# Fitting a nanobody to the helical face of a T5orf172 domain-containing protein

The nanobody covered a largely helical surface of the T5orf172 domain-containing protein from *Devosia enhydra*, where basic side chains lay alongside a tryptophan and a patch of leucines. All structures were computed rather than measured, as was each verdict on whether a change helped, hurt or preserved binding.

Target: MCRRNWHSTTTLGQTSDPSGYVYVITHPHFPGWVKVGQTNDPRRRLSSYNTGDPDRGYHLYVAAPTLGRRHAEWLAHKTLRRLGYAKKGEWFDAPPAKAESVVRRAAAQADEEFDPRS

Starting nanobody: EVQLVESGGGLVQPGGSLRLSCAASGRTSKIILMGWFRQAPGKGRELVASIDVDDGDTYYPDSVEGRFTISRDNAKRMVYLQMNSLRAEDTAVYYCAAVEGPSLNLGYDYWGQGTQVTVSS

Numbering is sequential along each chain, not an antibody scheme. Initially, the binder's CDR2 loop covered target Trp74 and set aspartates against Lys78 and Arg82, while CDR3 met target Leu75 and Leu83. Every change was made in the binder, on the best sequence so far, called the working design.

## Variant 1

Following Asp52→Arg + Tyr59→Arg, predicted binding was greatly reduced. Asp52 had formed a salt bridge with target Lys78, and Tyr59 had rested on target Arg70, His71 and Trp74. No reliable pose emerged, but the new arginines plausibly repelled this basic surface.

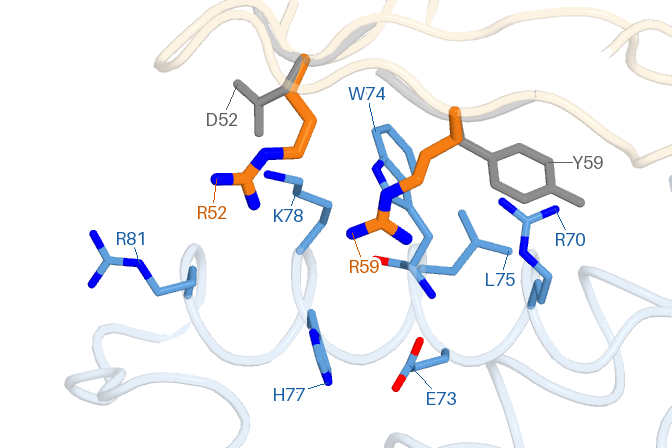
Tyr59→Arg + Asp52→Arg overlaid on the earlier pose, with old side chains gray, new ones orange, and target residues, including Arg70, Trp74 and Lys78, blue. In every panel, a dashed line is a polar contact in that particular model; some don't hold up in repeat predictions, and the text doesn't count them.

## Variant 2

For the Asp57→Glu + Tyr108→Phe variant, computed binding strength shrank sharply. Asp57 had hydrogen-bonded to target Trp74 and paired with Lys78, while Tyr108 had lain against target Glu113. Both changes preserved charge, so reach or the lost hydroxyl may have mattered, though the new contacts were uncertain.

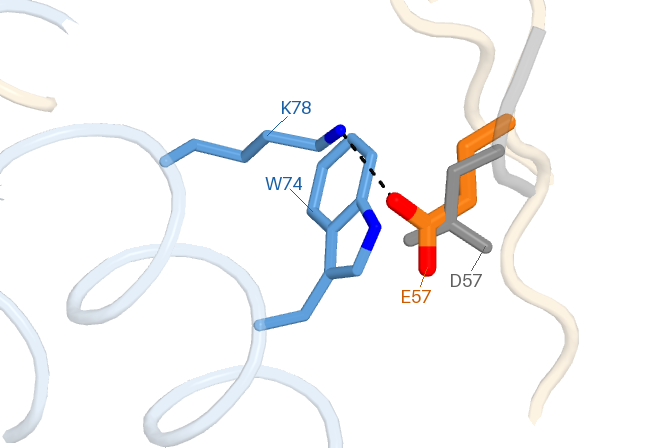
Asp57→Glu beside target Trp74 and Lys78.

## Variant 3

In this model, Ile32→Val + Leu104→Tyr + Asn105→His appeared to leave the nanobody worse at binding. Ile32 had contacted target Arg82, Leu104 had met target Leu83, and Asn105 had grazed target Arg105. Without a dependable new pose, the contacts did not explain the loss.

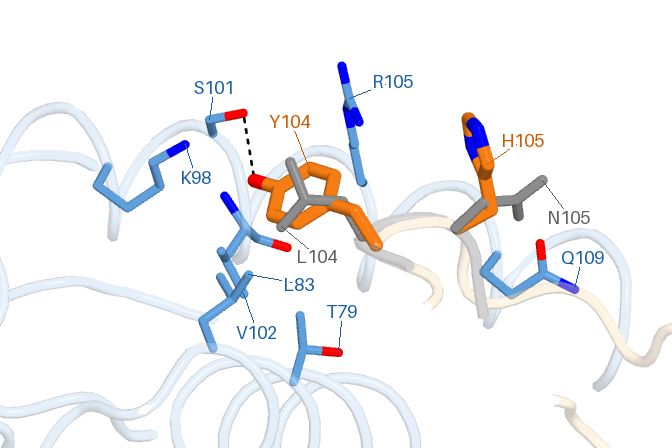
Leu104→Tyr + Asn105→His near target Thr79, Leu83 and Arg105.

## Variant 4

The Ser50→Pro + Tyr59→Glu + Leu104→Lys variant was predicted to bind much worse. Ser50 and Tyr59 had both touched target Trp74, and Leu104 target Leu83. The variant could not be placed reliably. Proline may have distorted the backbone, or the new charges may have suited these packing sites poorly.

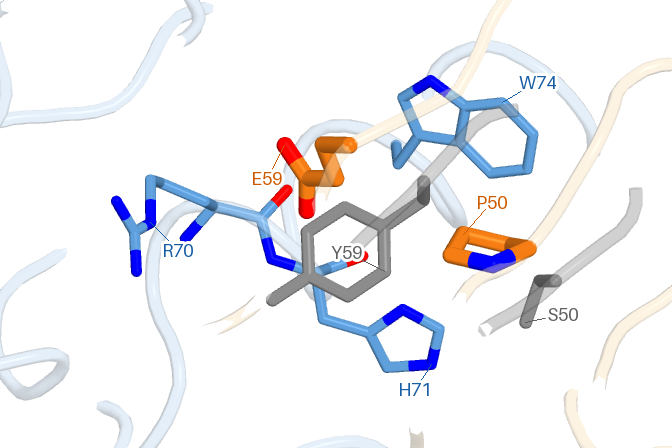
Tyr59→Glu + Ser50→Pro near target Arg70, His71 and Trp74.

## Variant 5

As a result of Leu104→Ser + Asn105→Ser, predicted affinity decreased steeply. The new geometry was unresolved. Since Asn105 had only brushed the target, losing leucine's nonpolar contact with target Leu83 seemed the likelier cause.

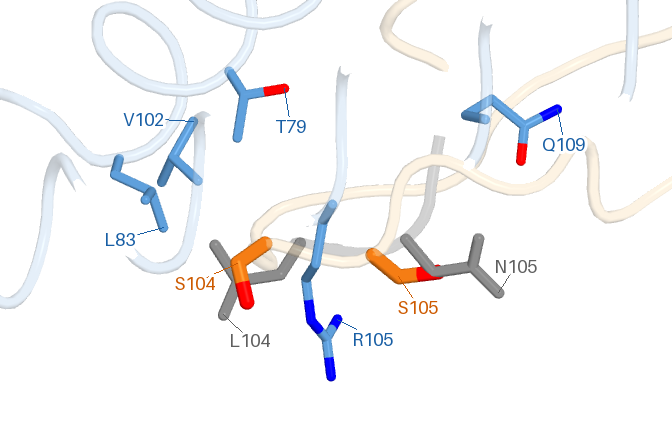
Leu104→Ser + Asn105→Ser near target Leu83 and Arg105.

## Variant 6

Following Ile32→Gln + Ser50→Val + Asp52→Phe, modelled binding was much weaker. The original residues had met target Arg82, Trp74 and Lys78, respectively. Phenylalanine could not keep aspartate's salt bridge, but with no trustworthy pose, that was only one possible explanation.

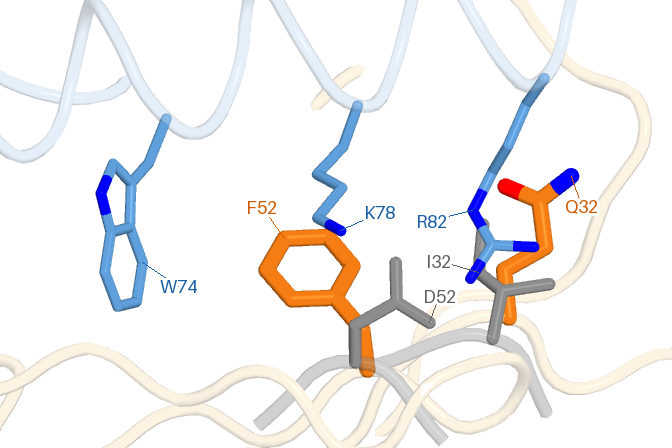
Asp52→Phe + Ile32→Gln near target Trp74, Lys78 and Arg82.

## Variant 7

For the Leu33→Phe + Asp52→Asn variant, expected binding strength fell a long way. Asparagine kept roughly aspartate's shape but removed the charge facing target Lys78, while phenylalanine added bulk where Leu33 had met target Trp74. Either could have hurt, and no clear arrangement was found.

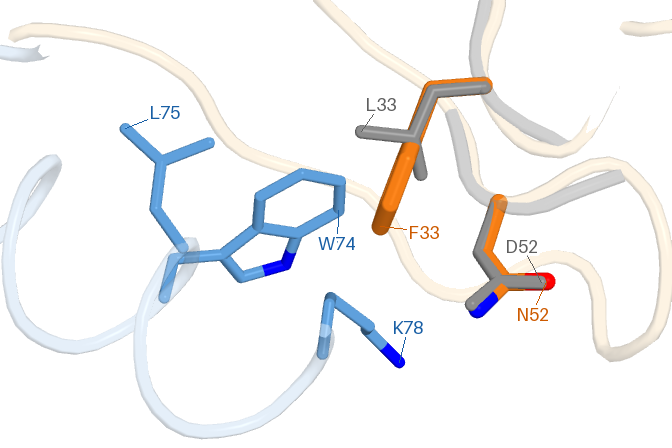
Leu33→Phe + Asp52→Asn overlaid on the earlier pose, near target Trp74, Leu75 and Lys78.

## Variant 8

In this model, Ile32→Lys + Asp57→Lys appeared to leave the nanobody far worse at binding. Ile32 had adjoined target Arg82, and Asp57 had paired with target Lys78. Repulsion between like charges was a reasonable inference, although the pose was uncertain. The starting sequence remained the working design.

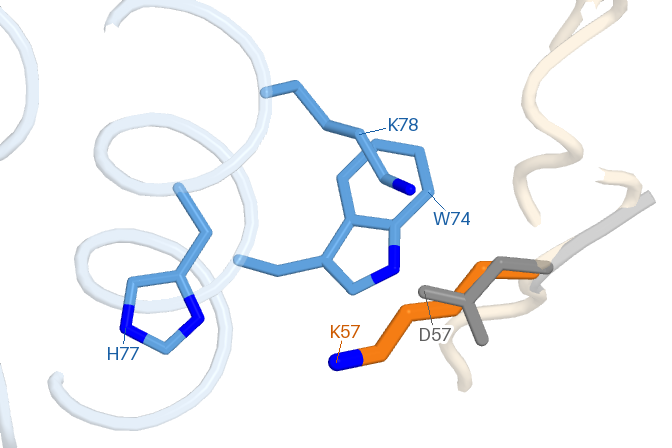
Asp57→Lys overlaid on the earlier pose, near target Trp74, His77 and Lys78.

## Variant 9

The Ile51→Leu + Tyr59→Trp variant was predicted to bind much better, and became the working design. Trp59 covered target Arg70, His71 and Trp74, as tyrosine had, while position 51 still only skimmed Trp74. The broader ring may have filled this site better, but neither change was tested alone.

Elsewhere, binder Leu47 gained packing against target Glu113, and binder Leu106 against target Ala106. The improvement came despite losing binder Asp52's salt bridge to target Lys78 and the backbone hydrogen bonds from binder Thr58 and Tyr60 to the target.

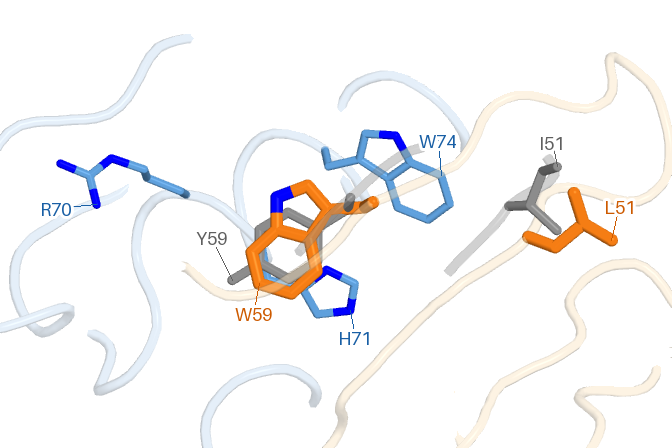
Tyr59→Trp + Ile51→Leu beside target Arg70, His71 and Trp74.

## Variant 10

As a result of Leu33→Met + Ser50→Asp, computed affinity decreased greatly. Both positions kept touching target Trp74, Met33 also reached target Leu75, and Asp50 hydrogen-bonded to target His71. However, Asp50 put negative charge near target Glu113, and binder Asp54 lost its salt bridge to target Arg82. These costs apparently outweighed the added contacts.

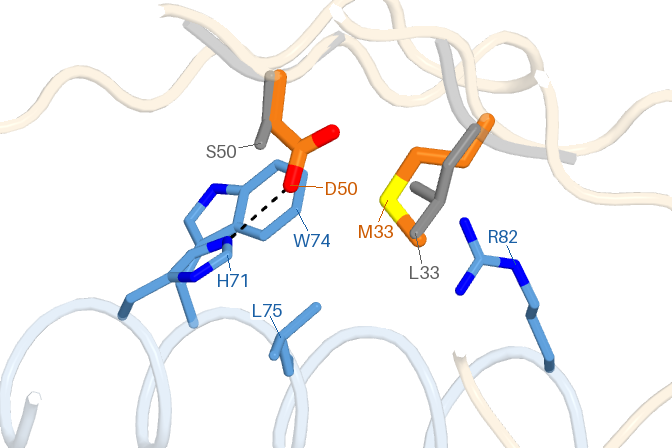
Ser50→Asp + Leu33→Met with target His71, Trp74, Leu75 and Arg82.

## Variant 11

Following Ile32→Leu + Trp59→Ile + Tyr108→Leu, predicted binding was severely reduced. Ile32 had contacted target Arg82, whereas Tyr108 by now made only glancing contact. No firm pose resulted, but removing the ring over target Arg70, His71 and Trp74 was a plausible cause.

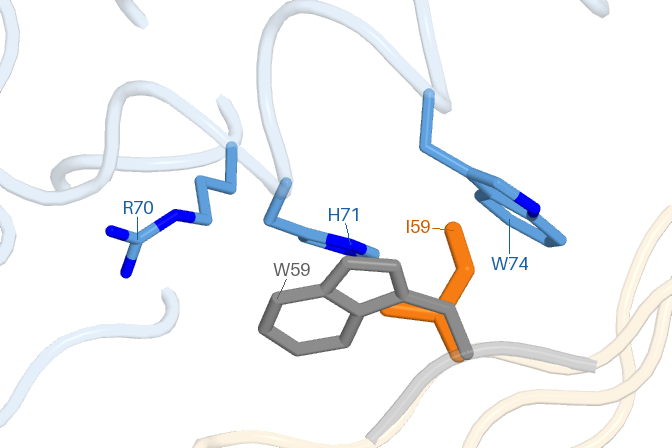
Trp59→Ile overlaid on the earlier pose, near target Arg70, His71 and Trp74.

## Variant 12

For the Asp52→Leu + Leu106→Val + Tyr108→Met variant, modelled binding strength dropped sharply. In the working design, Asp52 paired with target Arg82, Leu106 spanned target Leu75, Ala106 and Gln109, and Tyr108 was peripheral. Lost charge or shortened reach could have contributed, though the new contacts could not be established.

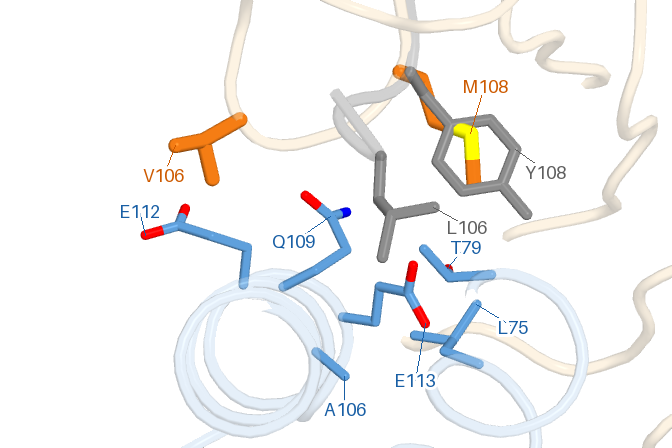
Leu106→Val + Tyr108→Met overlaid on the earlier pose, near target Leu75, Ala106, Gln109 and Glu113.

## Variant 13

In this model, Ser50→Trp + Asp52→Tyr appeared to make a far poorer binder. Both small residues had sat against target Trp74. Large rings may have crowded it, and tyrosine could not supply the salt bridge to target Arg82. The structure was too uncertain to confirm either explanation.

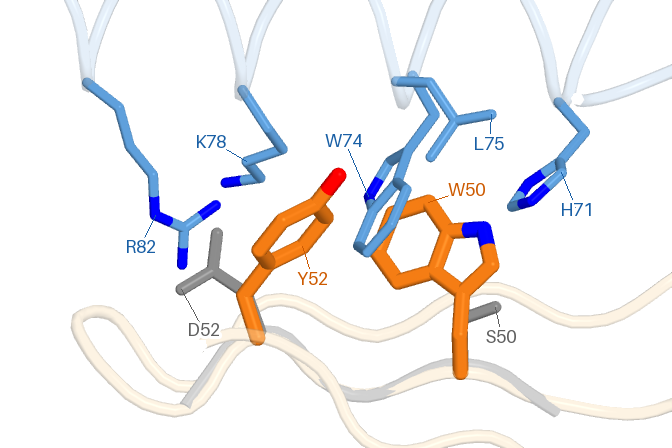
Asp52→Tyr + Ser50→Trp overlaid on the earlier pose, near target His71, Trp74, Lys78 and Arg82.

## Variant 14

The Leu104→Val variant was predicted to bind worse, and was not kept. Valine retained leucine's contacts with target Leu83 and Arg105 and added Thr79, so the contacts alone did not account for the decline.

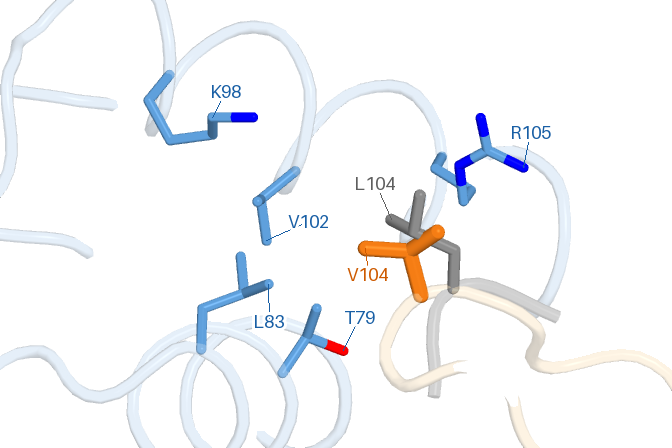
Leu104→Val beside target Thr79, Leu83 and Arg105.

## Variant 15

As a result of Ile32→Trp, predicted affinity increased, and the change entered the working design. Isoleucine had leaned on target Arg82 and made a backbone hydrogen bond to it. Tryptophan lost that bond but lay against both Lys78 and Arg82, and binder Asp52 switched its salt bridge from Arg82 back to Lys78. Aromatic faces pair well with long, positively charged side chains, which may explain the gain.

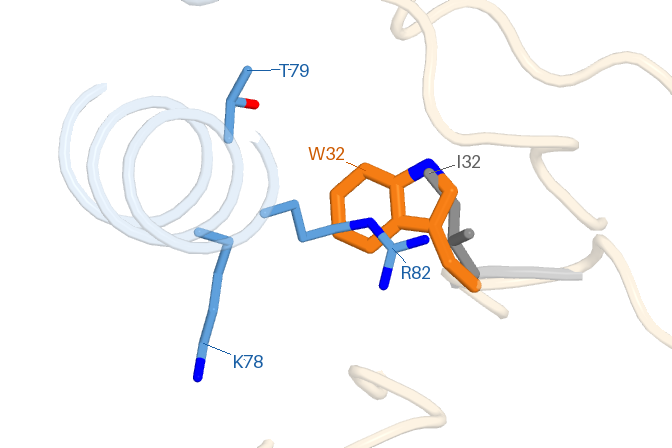
Ile32→Trp beside target Lys78, Thr79 and Arg82.

## Variant 16

Following Asp52→Tyr + Asp54→Ser + Leu104→Tyr, computed binding was greatly weakened. The changes removed the acids paired with target Lys78 and Arg82 and enlarged the residue facing target Leu83 and Arg105. No convincing pose remained, possibly because the charges no longer matched as well.

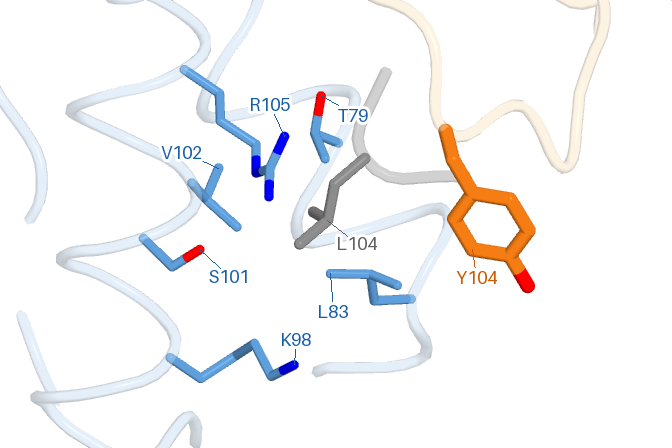
Leu104→Tyr overlaid on the earlier pose, near target Thr79, Leu83 and Arg105.

## Variant 17

For the Trp32→Asp + Thr58→Arg variant, expected binding strength shrank drastically. The ring against target Lys78 and Arg82 was gone, and position 58, previously just grazing target Trp74, brought positive charge toward a basic surface. Either might have been responsible, and the variant's placement was unclear.

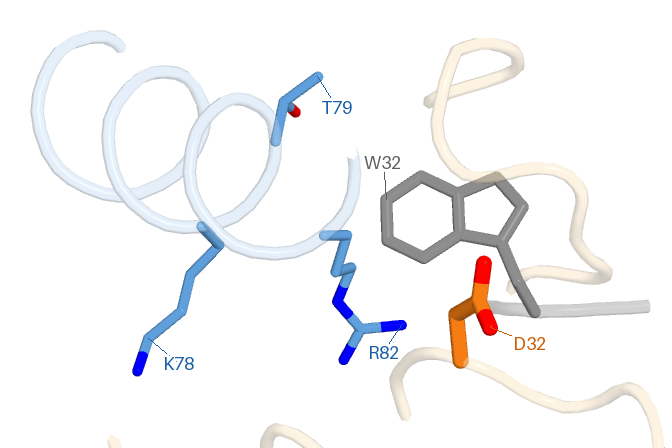
Trp32→Asp near target Lys78, Thr79 and Arg82.

## Variant 18

In this model, Val99→Ile + Leu104→Val + Gly107→Arg appeared to leave the nanobody better at binding, and all three changes were kept. Position 99 had no lasting target contact before or after, and position 107 still only brushed target Gln109. Val104 kept target Leu83 but exchanged Arg105 for Thr79 and Arg82, while binder Trp32 also gained Thr79.

Leu104→Val alone had been unfavorable in variant 14. Its companions may have reshaped CDR3, or the presence of Trp32 may have altered its surroundings, so no single change could be credited.

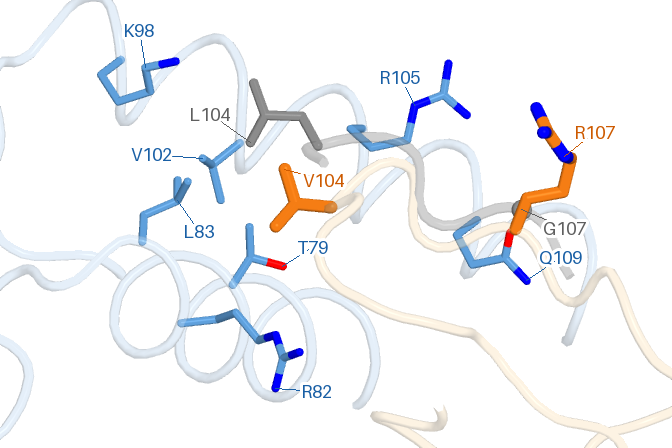
Leu104→Val + Gly107→Arg near target Thr79, Arg82, Leu83 and Gln109.

## The resulting design

Variant 18 was the best overall and was predicted to bind far better than the start. It carried Ile32→Trp + Ile51→Leu + Tyr59→Trp + Val99→Ile + Leu104→Val + Gly107→Arg.

Final nanobody: EVQLVESGGGLVQPGGSLRLSCAASGRTSKIWLMGWFRQAPGKGRELVASLDVDDGDTWYPDSVEGRFTISRDNAKRMVYLQMNSLRAEDTAVYYCAAIEGPSVNLRYDYWGQGTQVTVSS

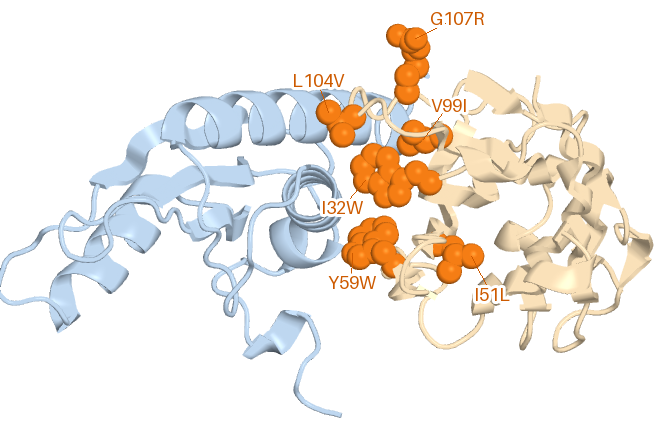
The final complex, with the target pale blue, the binder pale orange, and side chains that differ from the start as orange spheres.

## What this target wants from a binder

The predictions favored broad aromatic side chains at binder position 32, against target Lys78, Thr79 and Arg82, and at position 59, over target Arg70, His71, Trp74 and Phe114. Only the benefit of Trp32 was shown in isolation. They also favored keeping binder Asp52, Asp55 and Asp57 around target Lys78, and binder Asp54 opposite target Arg82.

Beside target Trp74, the preferred binder residues were a small Ser50 and an aliphatic Leu33. In CDR3, leucine or, depending on context, valine at 104 covered target Leu83, while Leu106 covered target Leu75. The unchanged framework contributed too, with Phe37 and Leu47 against target Glu113 and Asp62 paired with target Arg70.

The predictions argued against removing CDR2 acids, adding positive charge opposite the basic helix, making position 50 bulky or acidic, losing the ring at 59, and putting polar or aromatic residues at 104. Because these warnings came from combined changes, they are best treated as tendencies.